Side-chain substitutions in a minibinder for dihydrofolate reductase

The target is a bacterial dihydrofolate reductase.

Target sequence: MTRIGLIWAEAQGGVIGAGGTMPWHVPEDLAHFKEVTLGAPVVMGRRTWESLPERFRPLPGRENIVVTRQGDWSADGTRTAGSVDAALDGLDEAWVIGGGEIFREVVDRADRLEVTELDLDVPGDAFAPSRDGFRRVSEGEWQTSRTGIRYRFLTYER

Starting binder sequence: GIPKEFDELIEKAKKGELVFELLFHATYVYVFQPDDELAEELANIADSIAFAYVYKNVSKEEWVEKLDKLREIAEKAFEAIEEAEREEARFKQ

Here is the predicted structure of the unmutated complex.
């Protein structure tokens, strides 16, 4: 069976995005994201794909899988899937990287969550899924980004 | 070379538009380019731009100078990324 992980960063209140972007600048979190996901397939919704800088999509060193109900949508260097089930079919492991709708669709099947908490109060319109049913197995210390934002990395499993 | 999308964001930022989007893209450049000294230069100019934008405490001329400096550093960083990609492709053959 596929080992399914979800990875995201959230501000206070579970905010993961606003207007199609992340309203923060935390380079350490992007480096963490790269370290965790490199070498494994990454699964995302179309809006998350579109939020990536064009120069860096597809994300290097990872199979990029985009879930969309739009049958005629495609992008160079990606695999398109009509559902999360189809995206995951045949994989040994996968990281689901967003957005909020895709997270909520898959969280009940997930084995692991990698969550970055940001000590930041910003308004947003996309939100993280519930962590109910997961056990926190690692709690990183609060650190201060070079940009001044405090953050910590958490790992959840079940 | 510097991608058109990145260059367009710089021009928008000179008008005060899409500054956080530019910084989001700069974070990708920071993480993916292989040269530690370029990484430090990029981080320093990105921080300087973020600070100037939040506090609105620089002249228009200073603002444009910071964004032109970001462009200069980014050009070198994208070339370093491209060179690393070419080296990786040659080595794997």
């Amino acid at each position: 069976m596929t080992r399914i992980g979800l990875i995201w960063a959230e501000a206070q209140g579970g905010v993961i995005g606003a207007g199609g972007t992340m309203p923060w600048h935390v380079p350490e979190d992007l480096a963490h994201f790269k370290e965790v996901t490199l070498g494994a397939p990454v699964v995302m919704g179309r809006r998350t794909w579109e939020s990536l800088p064009e120069r860096f999509r597809p994300l290097p060193g990872r199979e990029n899988i985009v879930v969309t109900r739009q049958g005629d949508w495609s992008a160079d260097g990606t695999r398109t899937a009509g559902s999360v089930d189809a995206a995951l079919d045949g994989l040994d492991e996968a990281w689901v990287i967003g957005g909020g709708e895709i997270f909520r669709e898959v969280v009940d099947r997930a084995d692991r969550l990698e969550v970055t908490e940001l000590d930041l109060d910003v308004p947003g319109d996309a939100f993280a899924p519930s962590r109910d049913g997961f056990r926190r197995v690692s709690e990183g210390e609060w650190q201060t980004s070079r940009t001044g934002i405090r953050y910590r990395f958490l790992t959840y499993e079940r | 070379g510097i991608p058109k999308e990145f260059d367009e964001l710089i021009e928008k930022a000179k008008k005060g538009e899409l500054v956080f989007e530019l910084l989001f893209h700069a974070t990708y450049v920071y993480v993916f380019q292989p040269d530690d000294e370029l990484a430090e230069e990029l981080a320093n100019i990105a921080d300087s731009i973020a600070f100037a934008y939040v506090y609105k405490n620089v002249s228009k001329e200073e603002w444009v100078e910071k964004l032109d400096k970001l462009r200069e550093i980014a050009e070198k960083a994208f070339e370093a990324i491209e060179e690393a990609e070419r080296e990786e492709a040659r080595f794997k053959q």

None of these binders has been made or assayed; all structures and effects on binding are predictions.

The first mutant is Tyr28Phe + Phe32Leu, in the binder's second helix. Tyr28 lies against target Leu30, Pro53 and Phe56, and Phe32 against target Lys34, Phe56 and Pro60. The mutant ranks higher than the start and becomes the best design so far. Phe28 keeps the tyrosine's partners and adds target Leu59, while Leu32 retains only target Phe56. Elsewhere, binder Phe20, Leu23 and Asp47 gain contacts, while Thr27 loses its hydrogen bond to target His25 and Val31 leaves target Leu30. A ring without a hydroxyl may suit this nonpolar patch better, but neither substitution can be credited alone.

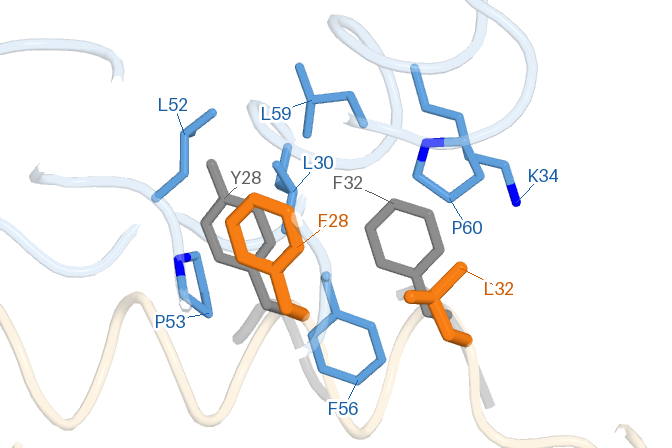
Tyr28Phe + Phe32Leu, with old side chains in gray, new ones in orange and target residues, including Leu30, Lys34, Phe56 and Leu59, in blue. Each close-up shows one of several predicted models, with close polar atoms joined by dashes; the discussion ignores those that don't recur across predictions.

Glu21Lys + Asp36Pro + Phe91Arg changes the second, third and fourth helices. Glu21 only grazes target Thr21, and the other two residues have no lasting contact with the target. Predicted affinity increases, and all three substitutions are carried forward. The new residues are no more engaged than the old, although binder Val31 regains target Leu30. The contacts offer no clear explanation for the gain.

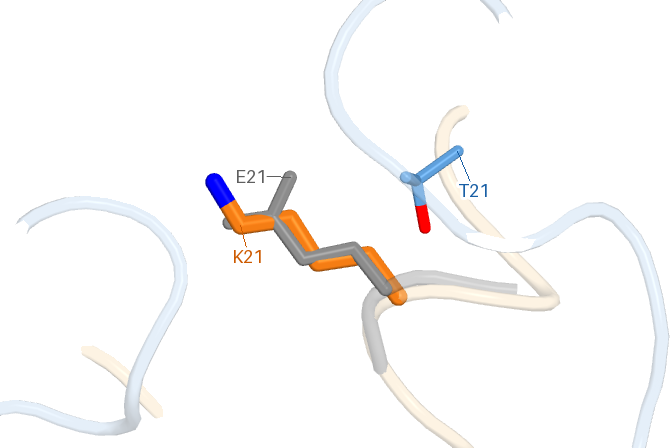
Glu21Lys beside target Thr21.

In Phe20Pro + Ala46Leu + Ile73Leu, the original Phe20 of the second helix rests on a target loop, at Pro23, Trp24 and His25. Binder Ala46 brushes that histidine, and Ile73 has no steady target partner. This mutant ranks lower than the best design so far and is dropped. Pro20 reaches only target Pro23, and although binder Leu46 and Thr27 now engage target His25, binder Leu23, Phe28 and Asp47 lose contacts. Proline covers less of the loop and can distort a helix, which makes it a plausible cause.

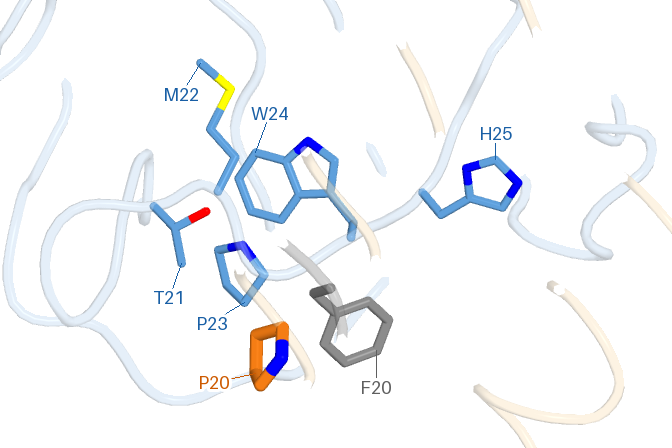
Phe20Pro beside target Pro23, Trp24 and His25.

His25Arg + Phe28Asp alters the middle of the second helix. The binder's own His25 touches target Pro53, and Phe28 sits among target Leu30, Pro53, Phe56 and Leu59. The pair is predicted to be severely damaging and is not kept. The mutant cannot be placed reliably on the target, so its contacts are unknown. Burying a charged aspartate among nonpolar side chains is probably costly, though the arginine may contribute.

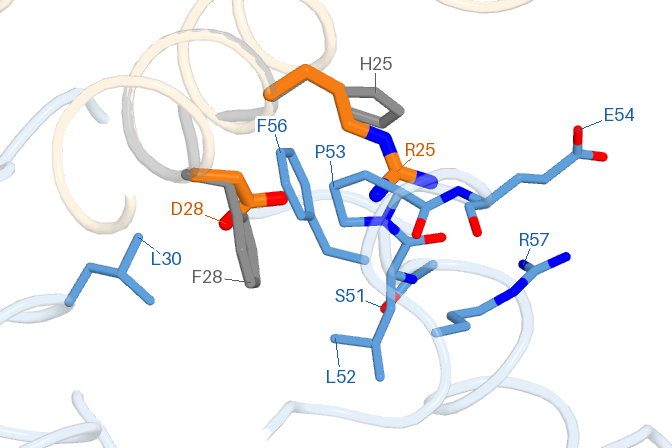
His25Arg + Phe28Asp laid onto the earlier design's pose, with target Leu30, Pro53 and Phe56.

Phe20Tyr adds a hydroxyl to the ring that covers target Pro23, Trp24 and His25. It is predicted to be neutral, so Phe20 stays. Tyrosine touches the same residues, suggesting that the ring supplies the useful surface and the hydroxyl matters little.

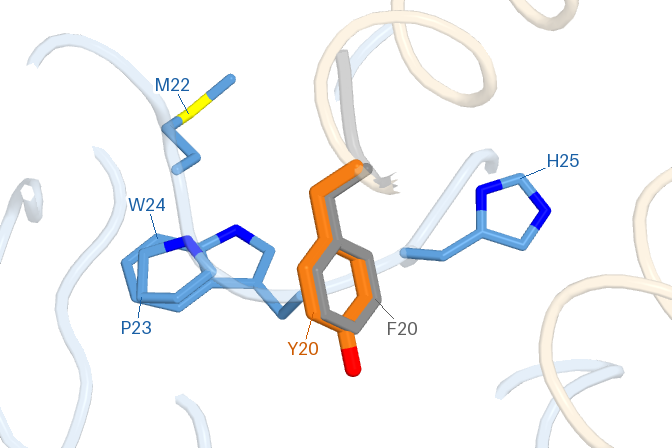
Phe20Tyr with target Met22, Pro23, Trp24 and His25.

Asp68Glu lengthens an acidic side chain in the fourth helix that has no stable contact with the target. The ranking is essentially unchanged, and Asp68 is retained. Glutamate also finds no partner, as might be expected of a conservative substitution outside the interface.

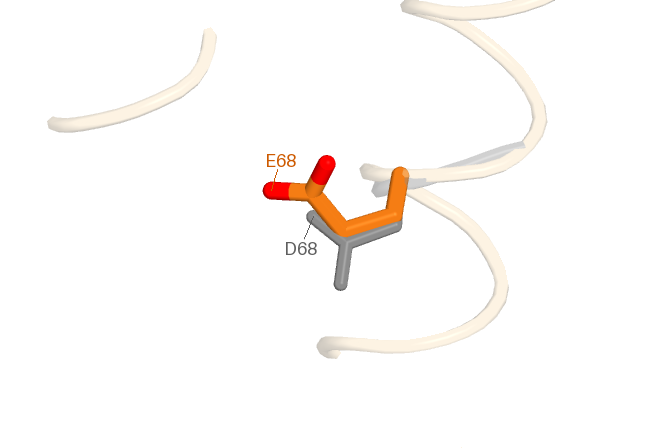
Asp68Glu, with no target residue near enough to be drawn.

Next comes Thr27Glu + Phe28Leu. Binder Thr27 leans on target Pro27 and Leu30, next to Phe28 in its patch of target Leu30, Pro53, Phe56 and Leu59. Predicted affinity decreases sharply, and the pair is discarded. Glu27 keeps the threonine's partners and, like binder Asp47, gains a hydrogen bond to target His25, while Leu28 falls short of target Leu59. These modest shifts hardly account for so large a loss. Leucine may fill the patch less fully than a ring, or the new charge may sit poorly beside nonpolar residues.

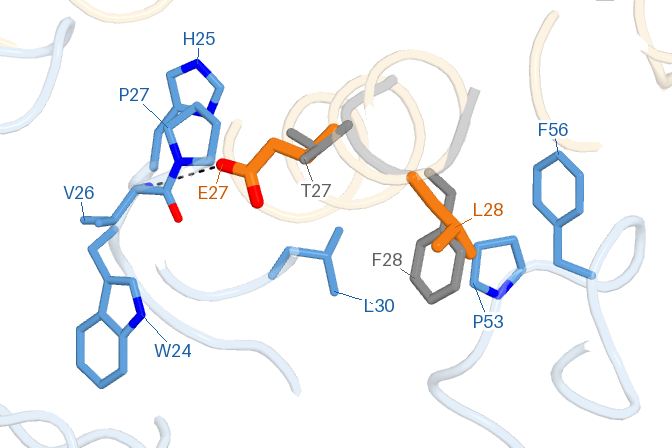
Thr27Glu + Phe28Leu with target His25, Pro27, Leu30, Pro53 and Phe56.

Glu5Gln removes a charge from the first helix. Glu5 lies against target Glu54 and hydrogen-bonds to its backbone, bringing two negative charges close together. The substitution is predicted to be tolerated, without a gain, and Glu5 remains. Glutamine preserves both the packing and the hydrogen bond, so the repulsion it relieves appears to cost little.

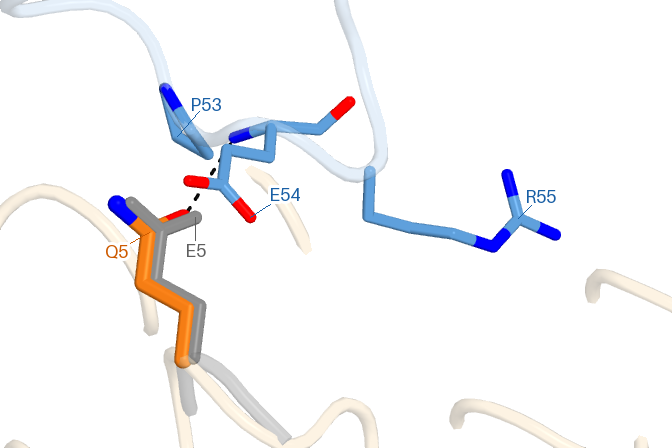
Glu5Gln near target Pro53, Glu54 and Arg55.

Leu23Arg + Phe24Tyr + Glu85Asn involves two helices. In the second, Leu23 touches target His25 and Phe24 touches target Met22; in the fourth, Glu85 forms a salt bridge with target Arg55. The mutant ranks far lower and is set aside. Arg23 and Tyr24 keep the old partners, with Tyr24 adding target His25, but binder Phe20 loses its hold on that loop. Asn85 scarcely reaches target Arg55, which pairs with binder Glu82 instead. The lost loop packing and the exchanged salt bridge could each contribute.

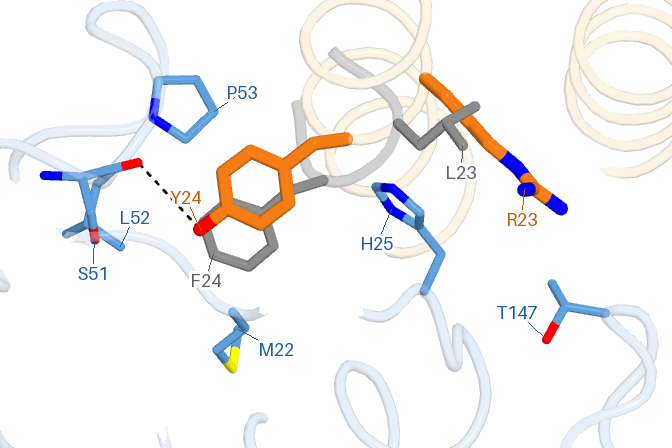
Leu23Arg + Phe24Tyr with target Met22, His25 and their surroundings.

Phe20Leu puts a branched aliphatic side chain in place of the ring on target Pro23, Trp24 and His25. Predicted affinity stays about level, and the best design so far stands. Leu20 still covers target Pro23 and Trp24, although both it and binder Ala50 are out of touch with target His25. Position 20 therefore seems to need nonpolar bulk more than aromaticity.

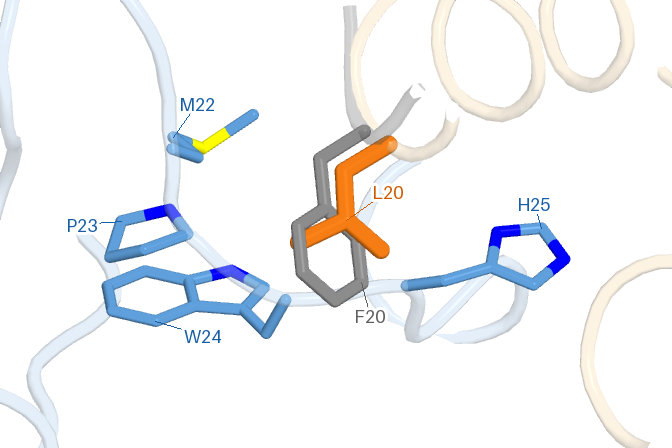
Phe20Leu beside the target loop from Met22 to His25.

Phe20Met + Phe24Thr replaces both rings facing this loop, Phe20 on target Pro23, Trp24 and His25, and Phe24 on target Met22. The combination is predicted to impair binding and is not adopted. Met20 holds only target Trp24, and Thr24 makes no lasting contact. Reduced coverage of the loop is the likely reason, and it apparently outweighs a new hydrogen bond from binder Thr27 to target His25.

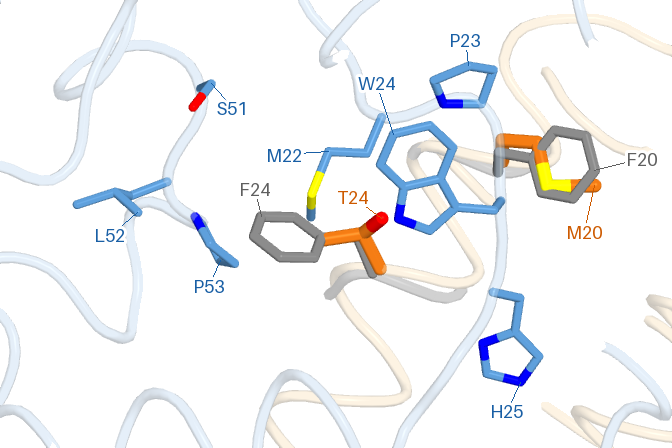
Phe20Met + Phe24Thr with target Met22, Pro23, Trp24 and His25.

Glu5Lys reverses the charge of the residue that rests on target Glu54 and bonds to its backbone. It is predicted to be deleterious, so glutamate stays. Although opposite charges might be expected to pair, Lys5 forms no steady contact at all. Taken with Glu5Gln, this suggests that the hydrogen bond and close fit matter more here than charge.

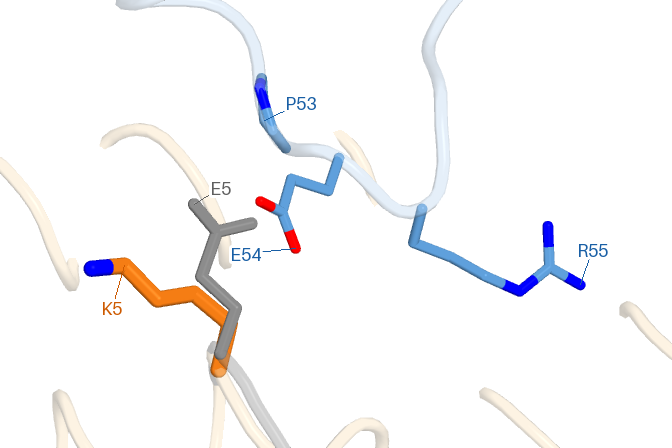
Glu5Lys near target Pro53, Glu54 and Arg55.

Glu5Gly + Phe20Trp removes the side chain next to target Glu54 and enlarges the ring on target Pro23, Trp24 and His25. The mutant ranks lower and is left behind. Trp20 keeps the same loop partners, whereas Gly5 loses touch with the target. That points to glycine, which also tends to destabilize helices, but a cost from the bulkier tryptophan cannot be excluded.

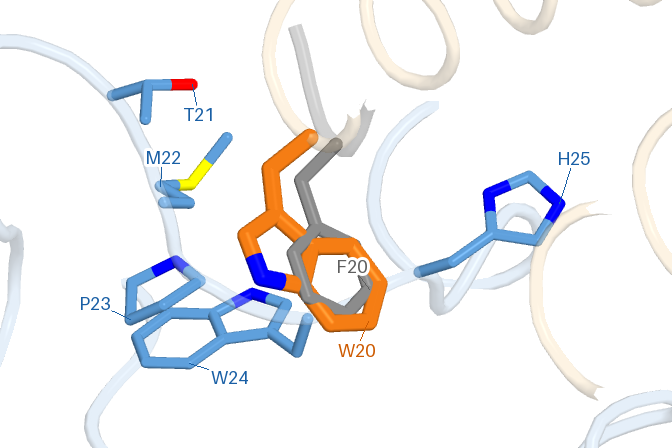
Phe20Trp beside target Pro23, Trp24 and His25.

Leu32Glu introduces a charge in the second helix, where leucine touches only target Phe56. The substitution is predicted to improve binding and joins the best design so far. Glu32 stays against target Phe56 and forms a salt bridge with target Lys34. This position borders the nonpolar patch, so glutamate can probably pack with its methylene groups while its carboxylate reaches the lysine.

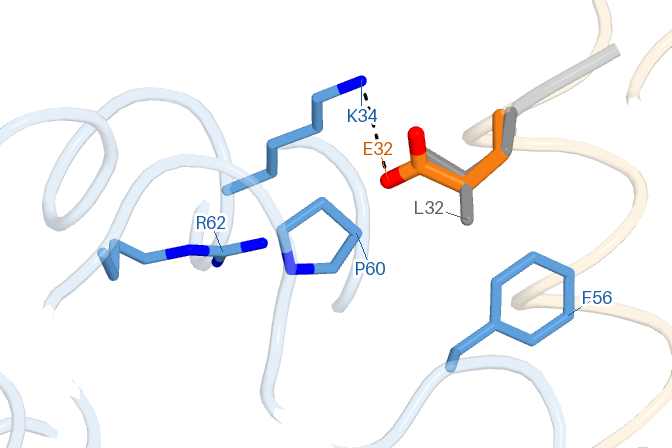
Leu32Glu with target Lys34, Phe56, Pro60 and Arg62.

Pro3Glu + Glu5Lys changes the binder's N-terminal region, where the loop residue Pro3 lies on target Arg55 and Glu5 bonds to the backbone of target Glu54. The pair is predicted to be strongly deleterious and is rejected. Glu3 keeps target Arg55 and hydrogen-bonds to its backbone, but Lys5 only skims target Glu54, and binder Val31 loses target Ala31. Since Glu5Lys alone is less damaging, losing the rigid proline may add to the cost.

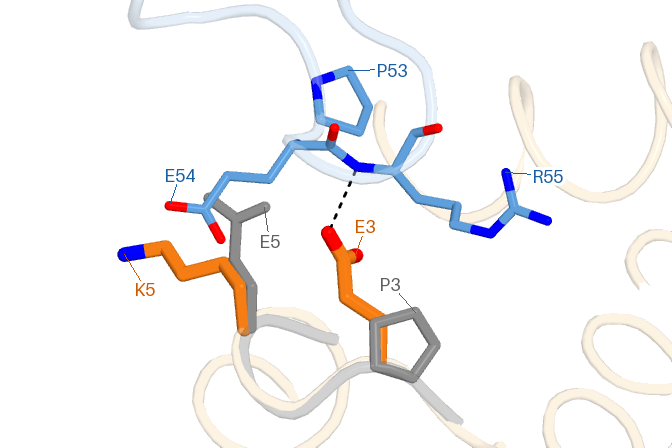
Pro3Glu + Glu5Lys near target Pro53, Glu54 and Arg55.

The best design overall is the mutant that introduces Leu32Glu. Relative to the start it carries Glu21Lys + Tyr28Phe + Phe32Glu + Asp36Pro + Phe91Arg, and it ranks far higher, with a confidently predicted interface.

Final binder sequence: GIPKEFDELIEKAKKGELVFKLLFHATFVYVEQPDPELAEELANIADSIAFAYVYKNVSKEEWVEKLDKLREIAEKAFEAIEEAEREEARRKQ

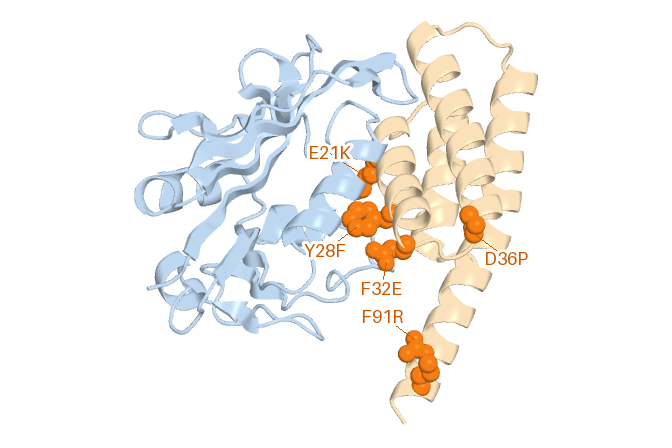
The whole final complex, with the target in pale blue, the binder in pale orange and side chains that differ from the start as orange spheres.

The predictions favor a binder that lays a helix across two largely nonpolar surfaces of this target. Binder Phe28 suits the patch of target Leu30, Pro53, Phe56 and Leu59, with binder Val29, Val31, Phe78 and Ile81 alongside. The target loop from Met22 to His25 is covered by binder Phe24 and a bulky residue at position 20, where phenylalanine, tyrosine and leucine rank alike.

Around this core, the predictions favor acidic side chains facing the target's basic ones. Binder Glu32 with target Lys34 is the best-supported case, and the model also pairs binder Glu85 with target Arg55, and binder Glu40 and Asp47 with target Arg146. At binder position 5, glutamate or glutamine preserves the hydrogen bond to the backbone of target Glu54.

The clearest substitution to avoid is lysine at binder position 5. On the less direct evidence of combined substitutions, the predictions also disfavor a smaller or charged residue at 28, proline at 20, a small polar residue at 24, and giving up Pro3 or the Glu85 salt bridge.